# An antibody Fv against a Methylocystis DsrE family protein

A helical glutamate sits at the centre of this site on a DsrE family protein from Methylocystis, ringed by heavy-chain side chains of the starting antibody Fv. The structures here are models, so every effect on binding is a prediction rather than a measurement.

Target: MDRRGVFRGTLAAAAGWFGVARAVGEERAPMKVVYHLSDFDKADFVLHNMRVHYEHATGPTTLALVVHGPAVRAFHRDGSGVTQERFAGLSKRGVTPYICAVALRGHNMEEKDLTPGFQVVEAGTVRLAELQRDGYLYIRP

Starting Fv: VH: EVQLVESGGGLIQPGGSLRLSCAASGLTVGLYLMSWVRQAPGKGLEWVSVINIMGKTHYADSVKGRFTISRDNSKNTLYLQMNSLRAEDTAVYYCARLLDTSASWGQGTLVTVSS VL: DIQMTQSPSSLSASVGDRVTITCQASQDVFFFLNWYQQKPGKAPKLLIYDASSLQTGVPSRFSGSGSGTDFTFTISSLQPEDIATYYCQQFQTDTYTFGQGTRLEIK

Folding the sequences together gives this model.
């Protein structure tokens, strides 16, 4: 079949270690999840859900956040310090946060008006679809 | 593992000034909302001031214009500059992080304003 | 500022009793409410965050519920070590406020 992860070996164990390219091991691959935030008043609820997700995860987990619609206002740099701290905490854990440029313009906001850390995308719904095509599970709390 | 240690309290006359310090370890003050909270003898907790991660500050009405919160990220220290002190400012002053699962309090420093 | 009103201001109960403390906000604070325990001479200790989430290491007899303007803190079976003053605190905005406190005593 192949040489993936299995040595036909002997005591002459090369100084190498077994490869980890295991097709079957894909069942333990990182769980990828995108959280969709579109409601302004749910910003802290969604951020809280993402923190709880990390705390209860039983294996490697990759979380992304897509913010669009009225929720973009929750991340104004002059806004809630509580929301800003929760967001920063998730970024430190490796969350990839996306924010919708169309929505920013609709709320008279620019990238400079945001708390740091977002990747701006032209349309949040397109980014959500792309992530799901790339194997992200979708959660909207 | 988080420690917040207040200092700079003492006895001062009305109209005087004090600067309180809060030395932090186990957390980086610039990455969190940091607050001062006070408690007059025999009374409840009164929030005094906050500085957020963007550097924006807020104050209780009772201290606005007299007190200034600040931080020095290179020293990992939070400050409260208290000017024009009054008898009603007499309290134990706590340095605190008041948000969610990581709420932490110092042990407090006593400020007594009396002639 | 958002005003927080606690009830009752003091309470006396027996070991094993169910204790309930309420907190009312003057404006909608959604679920952005913490509960603290303070023992004499000590700094406050966080018990419940975000209205209903139990802090790590806090015994399960403590609980919180509610959202919006009306919140409840419950001790399901009072223990002697629960003698303390309890405070609610809102953080809907960065201008936090505390309830006036509830002093809890054992009969």
């Amino acid at each position: 079949m192949d040489r993936r992860g299995v040595f036909r070996g002997t005591l002459a164990a090369a100084a190498g270690w077994f490869g980890v390219a295991r097709a079957v091991g894909e069942e333990r691959a990182p769980m990828k999840v995108v959280y969709h935030l579109s409601d302004f008043d749910k910003a802290d609820f969604v951020l809280h859900n993402m923190r709880v997700h990390y705390e209860h995860a039983t294996g490697p987990t990759t979380l992304a956040l897509v913010v669009h619609g009225p929720a973009v206002r929750a991340f104004h740099r002059d806004g809630s310090g509580v929301t800003q701290e929760r967001f920063a905490g998730l970024s430190k854990r490796g969350v990839t946060p996306y924010i919708c440029a169309v929505a920013l313009r609709g709320h008279n906001m620019e990238e400079k008006d945001l708390t740091p850390g977002f990747q701006v995308v032209e349309a949040g719904t397109v980014r959500l679809a792309e992530l799901q095509r790339d194997g992200y599970l979708y959660i909207r709390p | 593992e988080v420690q917040l240690v207040e200092s700079g309290g003492g006895l001062i006359q009305p109209g005087g000034s004090l600067r309180l310090s809060c030395a932090a370890s186990g957390l980086t003050v610039g990455l969190y909302l940091m607050s001062w909270v006070r408690q007059a003898p025999g009374k409840g907790l009164e929030w005094v001031s906050v500085i957020n991660i963007m550097g924006k500050t807020h104050y209780a009405d009772s201290v606005k214009g007299r007190f200034t919160i600040s931080r020095d990220n290179s020293k990992n220290t939070l400050y409260l500059q208290m000017n024009s002190l009054r008898a009603e400012d007499t309290a134990v002053y706590y340095c605190a992080r008041l948000l969610d699962t990581s709420a932490s309090w110092g042990q407090g420093t006593l400020v007594t304003v009396s002639s | 500022d958002i005003q927080m009103t606690q009830s009752p201001s003091s309470l006396s109960a027996s070991v094993g009793d169910r204790v309930t403390i309420t907190c009312q906000a003057s404006q909608d604070v959604f679920f952005f409410l913490n509960w603290y325990q303070q023992k004499p001479g000590k700094a406050p200790k966080l018990l419940i965050y975000d209205a209903s989430s139990l802090q790590t290491g806090v015994p399960s007899r403590f609980s919180g519920s509610g959202s919006g303007t009306d919140f409840t803190f419950t001790i399901s079976s009072l223990q002697p070590e629960d003698i303390a003053t309890y405070y609610c605190q809102q953080f809907q905005t960065d201008t936090y406020t505390f309830g006036q406190g509830t002093r809890l005593e054992i009969k």

Numbering is sequential along each chain, and binder residues are marked heavy or light. The glutamate is target E85, which forms a salt bridge with heavy R97. Each variant is built on and compared with the incumbent, the best design so far.

## The heavy loops around target G81 and E85

Heavy L33P/L99P with light F91T makes the modelled interface deteriorate sharply, leaving no reliable binding pose. In the incumbent, both leucines lie against target V82 and E85, the heavy L33 backbone hydrogen-bonds to E85, and light F91 grazes target V82 and R86. Proline lacks a backbone NH and may forfeit that bond, although no substitution is isolated here.

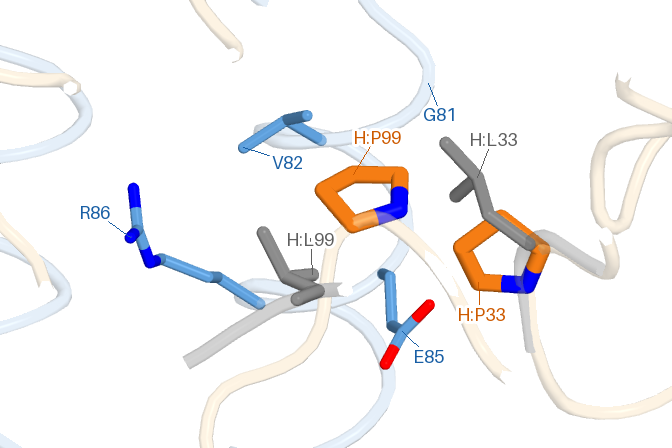
Heavy L33P/L99P on the incumbent's pose near target G81, V82, E85 and R86, with old side chains gray, new ones orange and target residues blue. Throughout, dashed lines are the polar contacts of just the one model drawn; some don't hold up in repeat predictions, and the text doesn't count them.

With heavy L33N alone, the modelled interface improves, and this variant becomes the incumbent. The CDR-H1 asparagine gives up leucine's packing against target G81 and V82, keeps its contacts with E85, and adds a hydrogen bond to the G81 backbone. Glycine leaves its backbone accessible, which probably suits a short polar side chain.

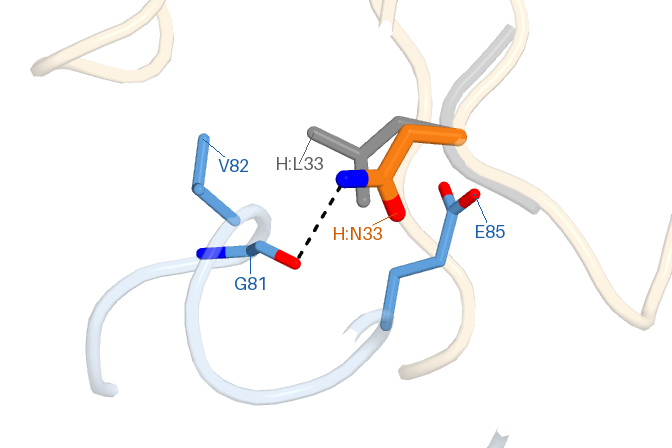
Heavy L33N beside target G81, V82 and E85.

Heavy Y32F/K56V with light Y49R brings a steep deterioration, and the model cannot place the Fv reliably. Heavy Y32 rests on target E85, heavy K56 hydrogen-bonds to the target D78 backbone, and light framework Y49 brushes target R51. Valine cannot supply lysine's bond, and the new arginine may repel R51.

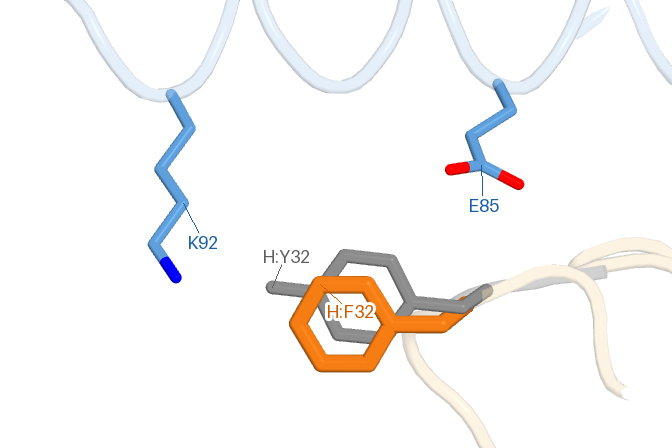
Heavy Y32F on the incumbent's pose, with target E85 and K92.

The modelled interface also deteriorates greatly under heavy N52R/I53V with light D50T, again without a dependable pose. In CDR-H2, heavy N52 and I53 touch target G81 and Q84 respectively, while light D50 hydrogen-bonds to target H48 and pairs with R51. Crowding at G81 and loss of the charge pair are both plausible causes.

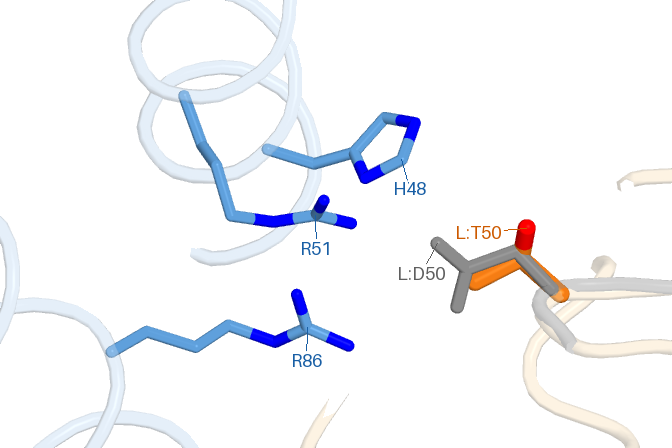
Light D50T on the incumbent's pose, with target H48, R51 and R86.

Combining heavy N33I/M54S with light F32Y causes a large deterioration and leaves the pose unresolved. Isoleucine cannot make the side-chain bond from heavy N33 to target G81, and serine is short for methionine's contacts with target R77, Q84 and P116. Tyrosine adds a hydroxyl to light F32, which meets target D44 and R86. Their separate effects are unknown.

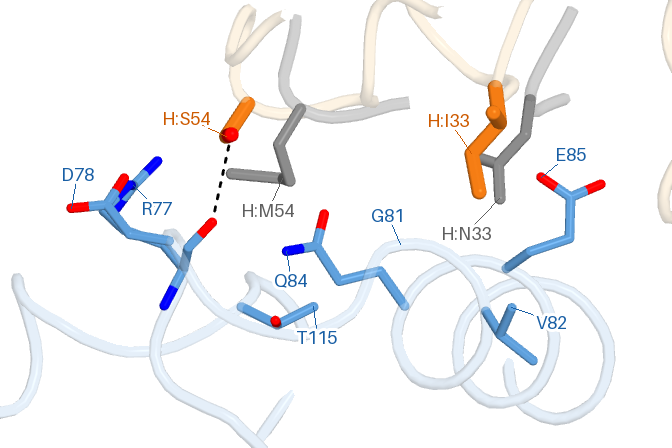
Heavy N33I/M54S with target R77, G81, Q84, E85 and neighbouring residues.

## The light loops facing target F45, H48 and R51

Light F30V makes the modelled interface deteriorate. Neither side chain at this CDR-L1 position touches the target consistently. Elsewhere, heavy N52 gains a hydrogen bond to target Q84 and light D94 reaches target S80, so the contacts do not explain the result.

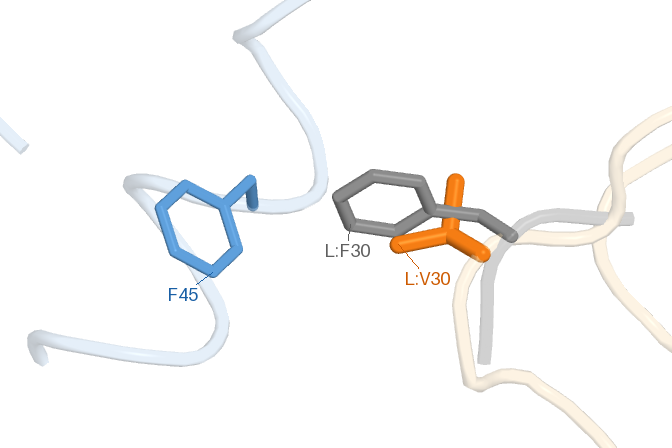
Light F30V near target F45.

Under light D50N, the modelled interface deteriorates severely. The CDR-L2 asparagine still leans on target H48 but loses both the hydrogen bond to it and the salt bridge with R51. A new contact between light D94 and target S80 does not compensate. Since asparagine is nearly aspartate's size, the missing negative charge is the likely cause.

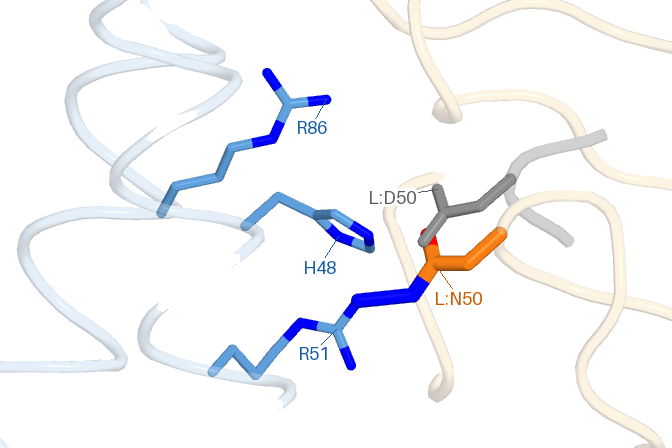
Light D50N with target H48, R51 and R86.

Light F30Y/F31P improves the modelled interface and is carried forward. Light Y30 has no stable target contact, and light P31 keeps target H48 while letting go of F45. The gains lie nearby: light F32 reaches H48, the light F91 backbone hydrogen-bonds to target R86, and light D94 touches target S80. Proline may settle the loop into a useful shape, but neither substitution is tested alone.

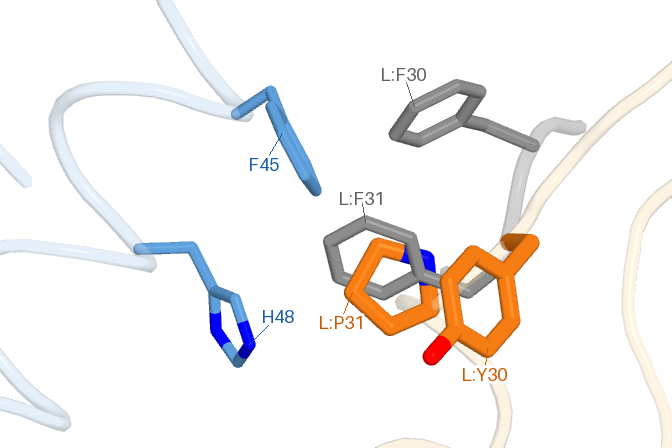
Light F30Y/F31P with target F45 and H48.

## CDR-H2 and the CDR3 loops along the target G81–R86 helix

Heavy N52R/L99M produces a marked deterioration, with no trustworthy pose. It puts a long, charged side chain where heavy N52 meets target G81, and a more flexible one where heavy L99 covers target V82 and E85. Both variants containing heavy R52 fare badly, which suggests limited room, though both carry other changes.

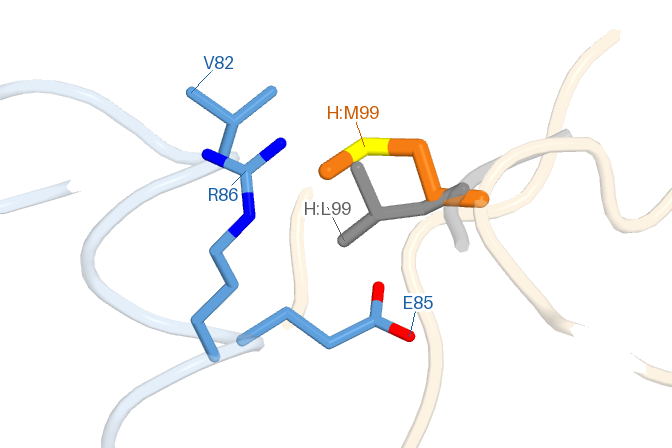
Heavy L99M on the incumbent's pose, with target V82, E85 and R86.

For heavy T101W with light D50Y/D94A, the modelled interface deteriorates heavily and the Fv finds no settled position. Tryptophan adds bulk where threonine only skims target R51 and E55. Tyrosine removes the charge that pairs with R51, and alanine cannot reproduce the hydrogen bonds from light D94 to the target G81 and V82 backbone.

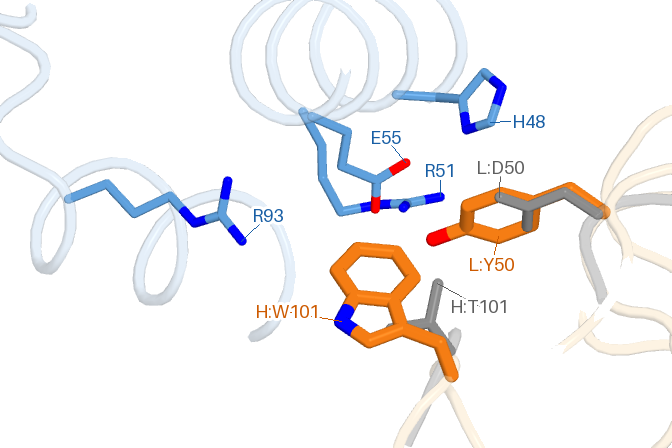
Heavy T101W and light D50Y on the incumbent's pose, with target H48, R51, E55 and R93.

Heavy N52T/M54R with light F91N yields an improvement in the modelled interface and becomes the incumbent. Heavy T52 stays against target G81, and heavy R54 keeps target Q84 and P116 but loses R77. Light N91 retains the backbone bond to target R86 and adds a side-chain hydrogen bond, while light D94 settles against G81. An amide suits an arginine partner, but credit belongs to the set.

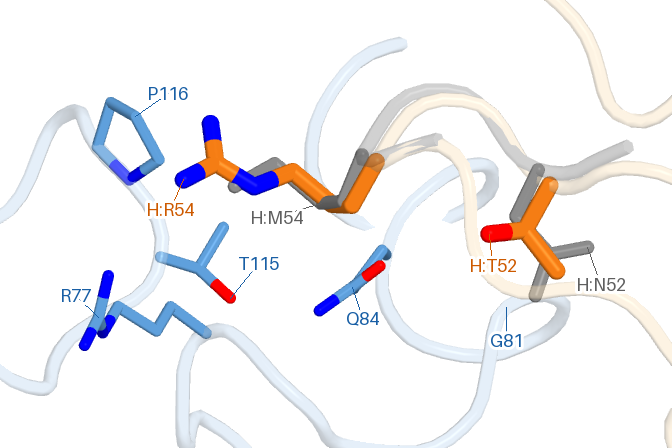
Heavy N52T/M54R with target R77, G81, Q84, T115 and P116.

Light Y96L leaves the modelled interface essentially unchanged, so the incumbent stays. The CDR-L3 tyrosine rests against target V82, whereas leucine scarcely reaches it. That contact appears to contribute little.

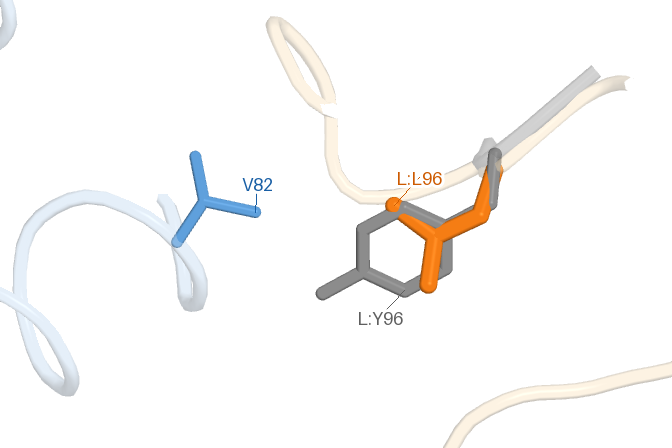
Light Y96L beside target V82.

With heavy N33F and light D50Y/Y96L, the modelled interface deteriorates sharply. Heavy F33 covers target G81 and V82 and keeps the backbone bond to E85, but asparagine's side-chain bonds to G81 and E85 disappear. Light Y50 offers target R51 a hydrogen bond in place of a salt bridge, and light L96 loses steady contact. Heavy L99 leaves target R86, while heavy I53 gains E85 and heavy R54 gains R77. Since light Y96L is neutral alone, the lost polar pairings are the likelier cause.

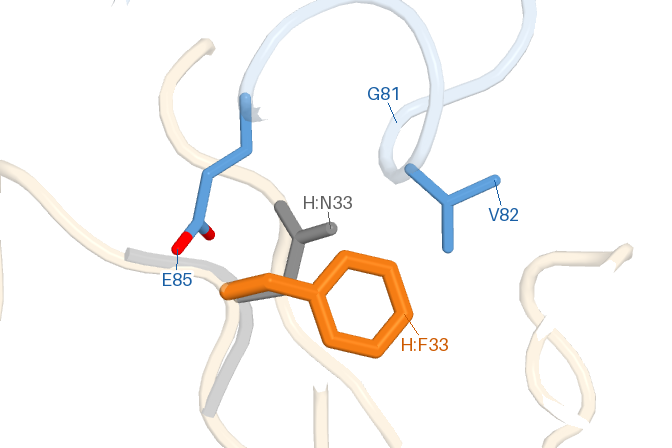
Heavy N33F with target G81, V82 and E85.

Heavy T52S/L99K with light F32Q leads to a large deterioration and no credible pose. Serine removes a methyl group beside target G81. Lysine puts a positive charge where leucine touches target V82, E85 and R86, and glutamine replaces the ring lying against target D44, H48 and R86. Lost nonpolar packing may be the shared problem.

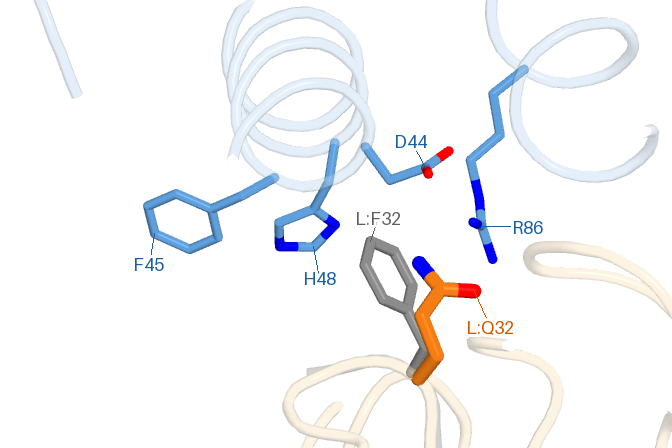
Light F32Q on the incumbent's pose, with target D44, F45, H48 and R86.

## The whole interface

The best design carries heavy L33N/N52T/M54R and light F30Y/F31P/F91N. Its modelled interface is confidently placed and greatly improved over the start.

Final Fv: VH: EVQLVESGGGLIQPGGSLRLSCAASGLTVGLYNMSWVRQAPGKGLEWVSVITIRGKTHYADSVKGRFTISRDNSKNTLYLQMNSLRAEDTAVYYCARLLDTSASWGQGTLVTVSS VL: DIQMTQSPSSLSASVGDRVTITCQASQDVYPFLNWYQQKPGKAPKLLIYDASSLQTGVPSRFSGSGSGTDFTFTISSLQPEDIATYYCQQNQTDTYTFGQGTRLEIK

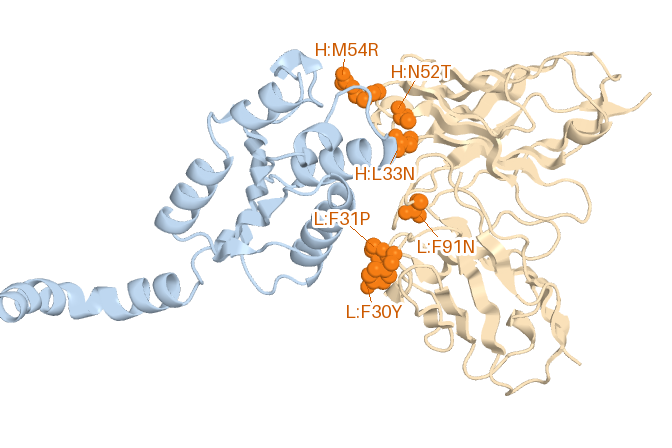
The final complex, with the target pale blue, the binder pale orange and side chains that differ from the start as orange spheres.

The predictions favor polar partners at specific points. Single substitutions give the clearest support to asparagine at heavy 33, facing target G81 and E85, and aspartate at light 50, opposite target R51. The best model also pairs heavy R97 with target E85 and light N91 with target R86, while heavy K56 and light D94 bond to the target backbone at D78 and G81–V82 respectively.

On less direct evidence, the predictions favor leucine at heavy 99 over target V82, phenylalanine at light 32 against target H48 and R86, a compact residue at heavy 52 and a long one at heavy 54. Light 96 tolerates leucine. Avoid removing the charge at light 50 or shrinking light 30 to valine, and be wary of arginine at heavy 52 or a return to nonpolar side chains at heavy 33.